A nanobody against the endoribonuclease YbeY

The nanobody covers a surface of gammaproteobacterial YbeY made up of the edge of a helix, several strands and an adjoining loop. The effects on binding described here, like the structures behind them, are computed, and none has been measured.

Target sequence: MPLNIFNNTDLDIHSFKSEMDKLVDKLLKDMHSKKNVNLNIVDDAEMQKLNKTFRNKDMPTNVLAFPNIGIGADDELGDIAINTDAVIRESNQQNITTRDRFLHLLAHGTLHLFGYDHKENTEAEAMEELEIKYLKDFNIRNPYTYEI

Starting nanobody: QVQLVESGGGSVQAGGSLRLSCAASGNTDRLLDMGWFRQGPGKEREGVASILVVFDRKYYTDSVKGRFTISQDNAKNTIYLQMNSLKPEDTAMYFCAGADPRKRYPNYLESFDYWGRGTQVTVSS

Backbone model:
């Protein structure tokens, strides 16, 4: 399986693990990649440390992506960190399941590993359209309608 | 700024072992990746091993897998390279390098902005 999971929390993800695998596999196949993705499941405290290191912001966030620059690691795309505390809060705020929010953040992080970004409006629209497309296959409605 | 200082180089016969150390000082909390590179006589600099420090994710070039081990001691801001079963082909100047997380390029040599002065490793037959 191209998705490697390192769970540093007590959150049980077994109920949607097969969907996580299918989502990442679909993204990799569509991008013509045979590389692996490393997913690190973390809490607020650990994400705060990661965000300080990666973006110089001493606060937690929901997802971070770490493109691979490792020596001799041609078979790895990179690492993703997803914050379960943020998943729980945001799913409650948006009145969606933790599964739906987790799969969205996983798609988002994986697209970042492929070099997608949302710093400019045209890039954001392209990335959001892809996220909507992939989430639709998992019966997840457009996540960007929740923000209105 | 970040400063990287290597130590542990020297001369050894083939089959022997050496352990390199790289101590980081300065604004070390900005180092996401650290690694070891080497440059042999008349050759281009090449990557040997690297570590994504926040996840302890370790990577090796094919020619050293099973013989070399990268490790870290976060309390000392230090990485190590344990080199076992050394071969004459491992003879090179070994450099410690660090990557700023805000400069991630497709080519890993371009992603590493901080470099030590290097330490010589000589493996005789």
């Amino acid at each position: 399986m191209p998705l490697n999971i390192f769970n540093n929390t007590d959150l049980d993800i077994h109920s949607f693990k097969s969907e996580m695998d299918k989502l990442v596999d679909k993204l990799l196949k569509d991008m013509h990649s045979k590389k692996n993705v490393n997913l690190n499941i973390v809490d607020d405290a650990e994400m705060q440390k990661l965000n300080k290191t990666f973006r110089n912001k001493d606060m937690p966030t929901n997802v971070l992506a770490f493109p691979n620059i490792g020596i001799g690691a041609d078979d790895e795309l990179g690492d993703i960190a997803i914050n379960t505390d943020a998943v729980i809060r945001e799913s409650n705020q948006q009145n969606i399941t933790t599964r739906d929010r987790f799969l969205h953040l996983l798609a988002h992080g994986t697209l970042h590993l492929f070099g997608y970004d949302h710093k400019e409006n045209t890039e954001a629209e392209a990335m959001e359209e892809l996220e909507i497309k992939y989430l639709k296959d998992f019966n997840i409605r457009n996540p960007y309608t929740y923000e209105i | 700024q970040v400063q990287l200082v290597e130590s542990g180089g020297g001369s050894v016969q083939a089959g022997g072992s050496l352990r390199l150390s790289c101590a980081a000082s300065g604004n070390t909390d900005r180092l996401l990746d650290m690694g070891w590179f080497r440059q042999g006589p008349g050759k281009e600099r090449e990557g040997v091993a690297s570590i994504l420090v926040v996840f302890d994710r370790k990577y090796y070039t094919d020619s050293v897998k099973g013989r070399f081990t990268i490790s870290q001691d976060n309390a000392k801001n230090t990485i190590y390279l344990q080199m076992n079963s050394l071969k004459p082909e491992d003879t090179a100047m070994y450099f410690c390098a660090g990557a700023d997380p805000r400069k991630r390029y497709p080519n890993y040599l371009e992603s590493f902005d901080y470099w030590g002065r290097g330490t010589q490793v000589t493996v005789s037959s």

Numbering runs sequentially along each chain, with no antibody scheme. The target's helix presents Leu50, Thr53 and Phe54, and its strands present Asn40, Phe66 and Asp79, all near the binder's CDR1 and CDR2. The target loop bearing Ile69 and Ile71 lies largely against CDR3 and the framework. Each variant is compared with the parent sequence, the best design up to that point.

We begin with Phe55Asn/Tyr105Ile/Tyr108Trp. Binder Phe55 rests against target Asn40, Leu50, Phe66 and Asp79, Tyr105 grazes Ile69, and Tyr108 contacts Ile69 and Ile71. The prediction classes this variant as strongly affinity-reducing. No reliable pose emerges, so there are no new contacts to read. Losing the Phe55 ring is a plausible cause, but the edits cannot be separated.

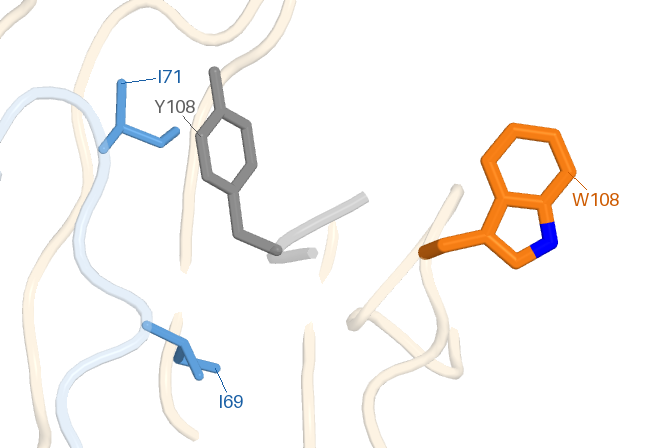
Tyr108Trp laid onto the parent's pose near target Ile69 and Ile71, with the old side chain gray, the new one orange and target residues blue. Each close-up shows one of several predicted models, with close polar atoms joined by dashes; the text counts only contacts that most of the models share.

Asp33Pro changes a CDR1 residue that lies against target Ile69. With it, the modelled binder appears to hold the target less tightly. Proline keeps that contact, but binder Tyr60 and Arg104 lose their hydrogen bonds to the backbone of target Ile71 and Pro67. Its constrained ring may shift how the binder sits on the loop.

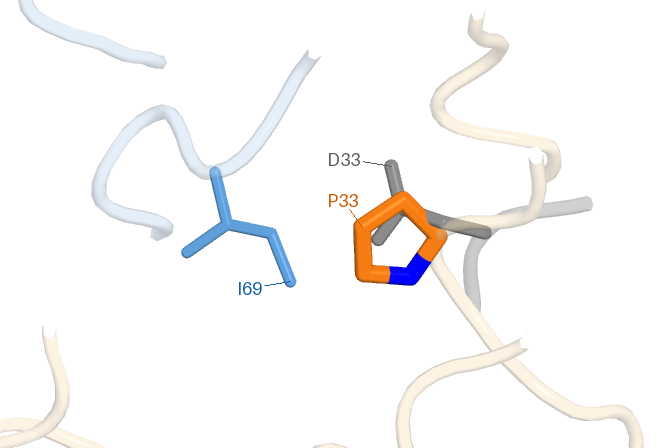
Asp33Pro beside target Ile69.

Phe55Tyr adds a hydroxyl to the ring lying among target Asn40, Leu50, Phe66 and Asp79. Predicted binding gets much worse. Tyrosine retains the other partners but loses Leu50, and the backbone bond from binder Tyr60 to target Ile71 also goes. The site probably has little room for a hydroxyl, which is costly to bury without a partner.

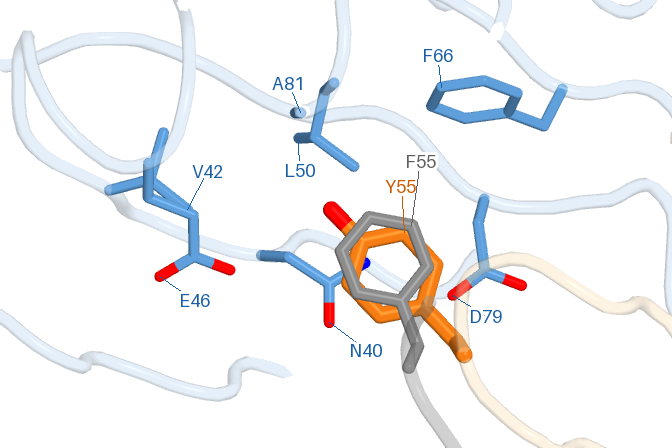
Phe55Tyr among target Asn40, Leu50, Phe66, Asp79 and their neighbours.

Arg104Ala shortens a CDR3 residue that hydrogen-bonds to the backbone of target Pro67 and leans on Pro67 and Ile69. One would expect this variant to bind more weakly than the parent sequence. Alanine makes no lasting contact, suggesting that arginine's reach and polar tip both serve here.

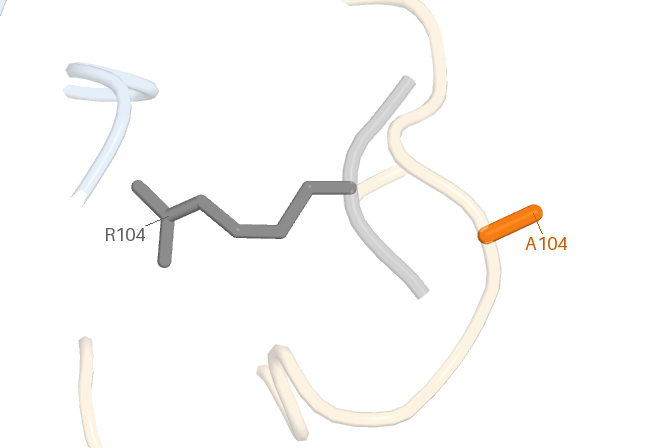
Arg104Ala, with the old binder laid onto the new pose.

Tyr108Pro replaces the CDR3 ring touching target Ile69 and Ile71. The edit is computed to enhance affinity and is carried forward. Proline touches Ile71 but gives up Ile69, so added contact is not the explanation. It may instead stiffen CDR3 in a useful shape.

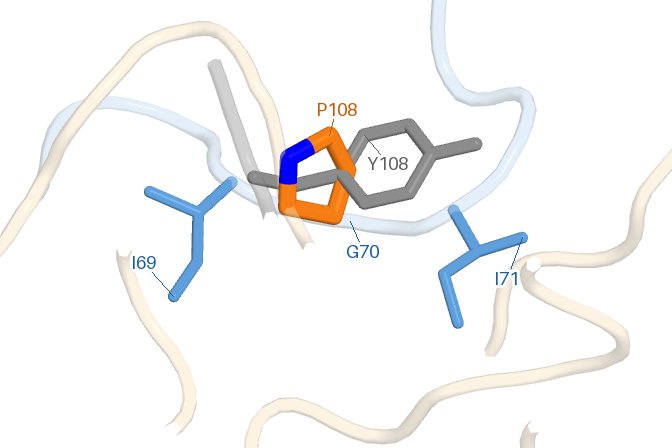
Tyr108Pro beside target Ile69, Gly70 and Ile71.

Ala99Met enlarges a CDR3 residue that only brushes target Ile69. The binder's predicted grip loosens. Methionine does settle against Ile69, but amid other rearrangements binder Ser50 loses its hydrogen bond to the Ile71 backbone. The extra bulk may nudge the target loop out of place.

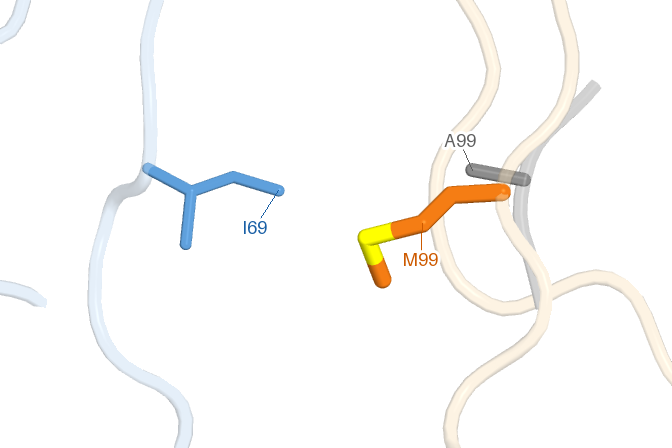
Ala99Met beside target Ile69.

In Leu31Asn/Leu52Ala/Tyr59Trp, binder Leu31 starts out grazing target Thr53 and Leu52 resting on Asp79, while Tyr59 lies along the target loop and hydrogen-bonds to Glu76. Here, modelled binding falls sharply. Asn31 and Ala52 make no lasting contact, Trp59 touches only Gly72, and binder Leu32 leaves target Phe54 and Phe66. Lost packing and the lost hydrogen bond could both contribute, though no single edit can be blamed.

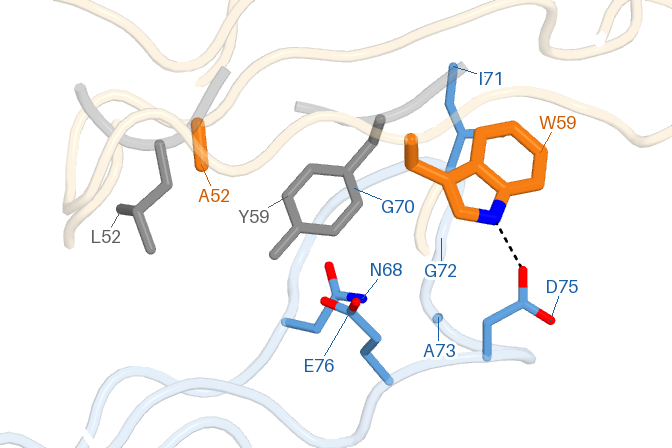
Tyr59Trp and Leu52Ala, with target residues including Asn68, Gly72 and Glu76.

Ser111Asn alters another CDR3 neighbour of target Ile69. We would expect tighter binding, and this becomes the parent sequence. Asparagine keeps the contact and adds a hydrogen bond to the Ile69 backbone, which its longer amide may reach more easily. Elsewhere, binder Leu52 picks up target Phe66 and Tyr59 bonds to Asp79, although Ser50 loses its bond to Ile71. The benefit may therefore be spread across the interface.

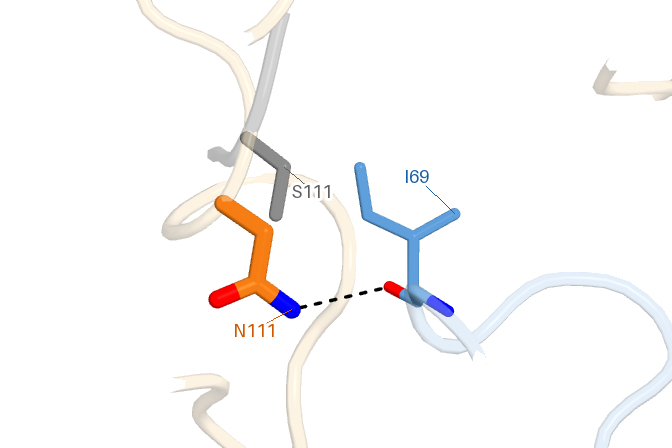
Ser111Asn beside target Ile69.

Pro101Lys/Pro108Tyr/Asn111Ser replaces the proline on target Phe54 and restores two starting residues, at positions now touching Gly70 and bonding to Ile69. Its computed effect is to reduce affinity. Lys101 leaves Phe54 and merely brushes Ile69, while Tyr108 meets Gly70 and Ile71. Ser111 also bonds to the Ile69 backbone here, so that bond is not unique to asparagine. Undoing both earlier gains probably contributes, leaving the lysine's share unknown.

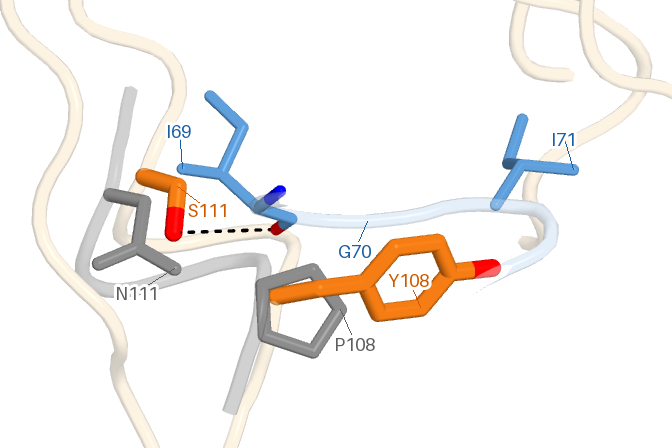
Pro108Tyr and Asn111Ser beside target Ile69, Gly70 and Ile71.

Leu52Ile moves the branch point of a CDR2 side chain that rests on target Phe66 and Asp79. With this edit, the binder appears far weaker in the prediction. Isoleucine loses Phe66 and scarcely reaches Asp79. Since the residues are equal in size and similarly nonpolar, shape is the likely issue.

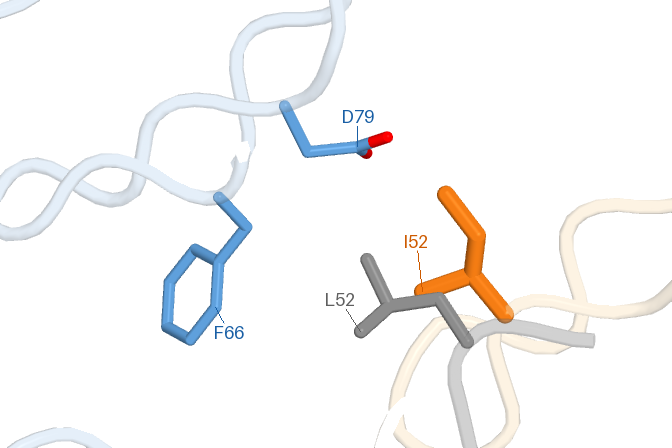
Leu52Ile near target Phe66 and Asp79.

Asp33Glu/Asn111Arg/Phe112Tyr changes three binder residues around target Ile69, with Asn111 bonding to its backbone and Phe112 also touching Ile71. Predicted binding becomes much poorer. Glu33 and Arg111 preserve their predecessors' contacts, but Tyr112 only skims the two isoleucines, and binder Leu52 loses target Phe66. Three larger side chains together may crowd the loop.

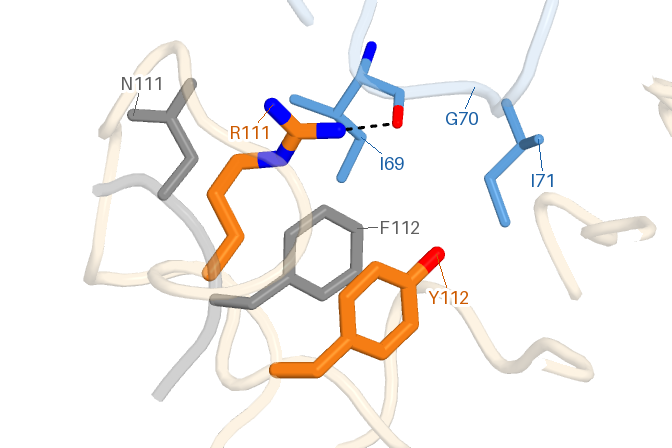
Asn111Arg and Phe112Tyr beside target Ile69, Gly70 and Ile71.

Pro108Tyr alone returns tyrosine to the position touching target Gly70. One would expect weaker binding than with the parent sequence. Tyrosine still meets Gly70, but binder Phe37 loses target Ile71 and Tyr59 loses its bond to Asp79. This again suggests that proline helps through loop shape.

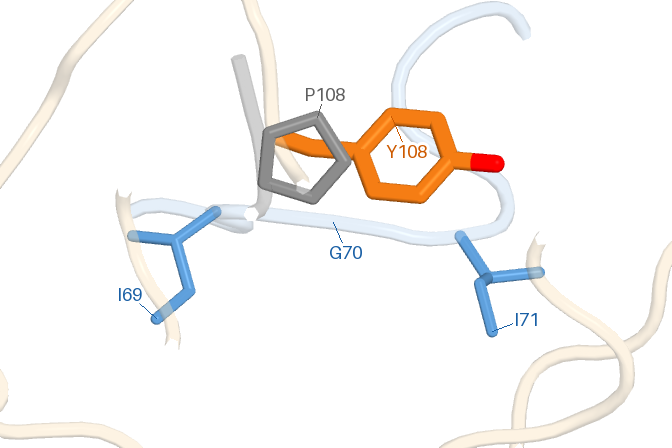
Pro108Tyr beside target Ile69, Gly70 and Ile71.

Phe112Tyr alone adds a hydroxyl to the binder ring against target Ile69 and Ile71. The modelled effect is affinity-reducing. Both contacts survive, while the bond from binder Tyr59 to target Asp79 and the salt bridge from binder Lys65 to target Asp75 disappear. The local contacts do not explain the loss, though a hydroxyl may suit these nonpolar neighbours poorly.

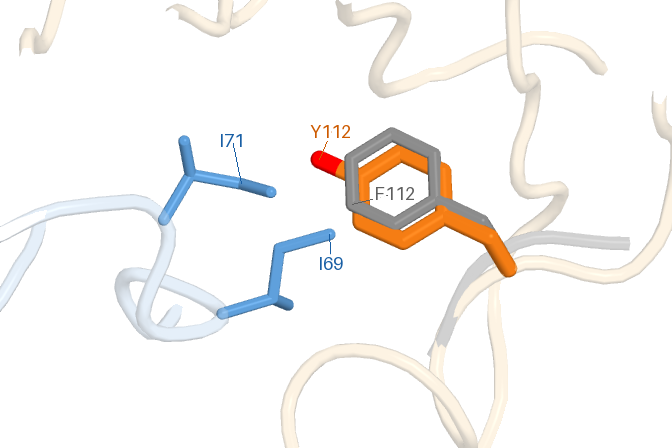
Phe112Tyr beside target Ile69 and Ile71.

Val54Pro changes the CDR2 residue against target Leu50. The binder is predicted to hold about as tightly as before, and the parent sequence stays. Proline preserves the contact, so either compact nonpolar residue seems adequate.

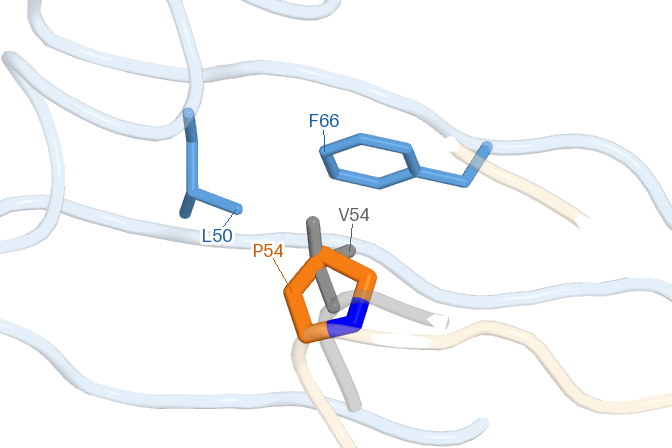
Val54Pro near target Leu50 and Phe66.

Val53Ile/Lys58Thr/Tyr105Gly changes three binder residues that have no lasting contact with the target. Computed binding gets better, and all three edits are kept. The new residues make no steady contact either, although binder Arg30 gains a hydrogen bond to the backbone of target Thr53. An indirect effect on CDR shape is possible, but the contacts neither establish that nor single out an edit.

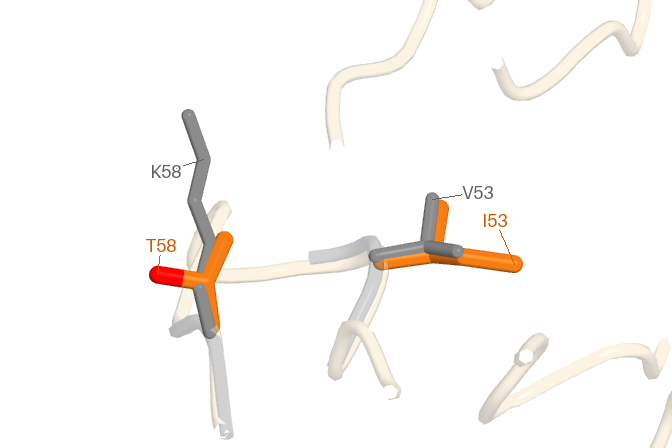
Val53Ile and Lys58Thr on the binder.

The best design overall carries Val53Ile/Lys58Thr/Tyr105Gly/Tyr108Pro/Ser111Asn. It is predicted to bind far better than the starting nanobody, with a confidently modelled interface.

Final sequence: QVQLVESGGGSVQAGGSLRLSCAASGNTDRLLDMGWFRQGPGKEREGVASILIVFDRTYYTDSVKGRFTISQDNAKNTIYLQMNSLKPEDTAMYFCAGADPRKRGPNPLENFDYWGRGTQVTVSS

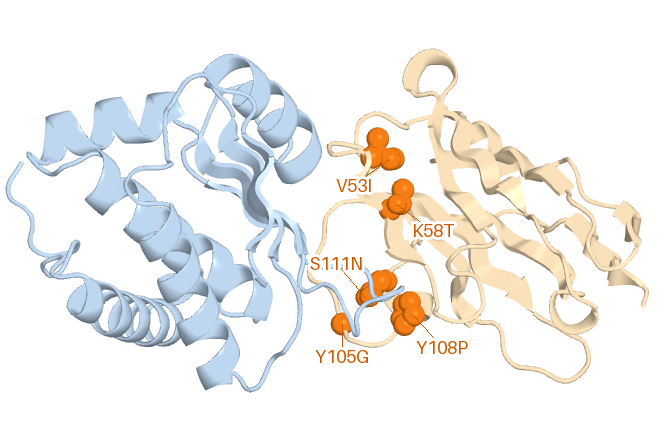
The final complex, with the target pale blue, the binder pale orange and side chains that differ from the start as orange spheres.

On this target, the predictions favor a closely fitted nonpolar patch over Leu50, Phe66 and the neighbouring strands, supplied by binder Phe55 and Leu52, with valine or proline at 54. Binder Arg57 and Tyr59 provide polar partners for target Asp79, and Leu32 and Pro101 cover target Phe54, though none of these four is tested alone. Along the target loop, the predictions favor binder Phe112 against Ile69 and Ile71, Arg104 and Asn111 bonding to exposed backbone, proline at 108 and a small residue at 99. They argue against hydroxyls on the binder rings at 55 and 112, isoleucine at 52, proline at 33, shortening Arg104, and added bulk around target Ile69.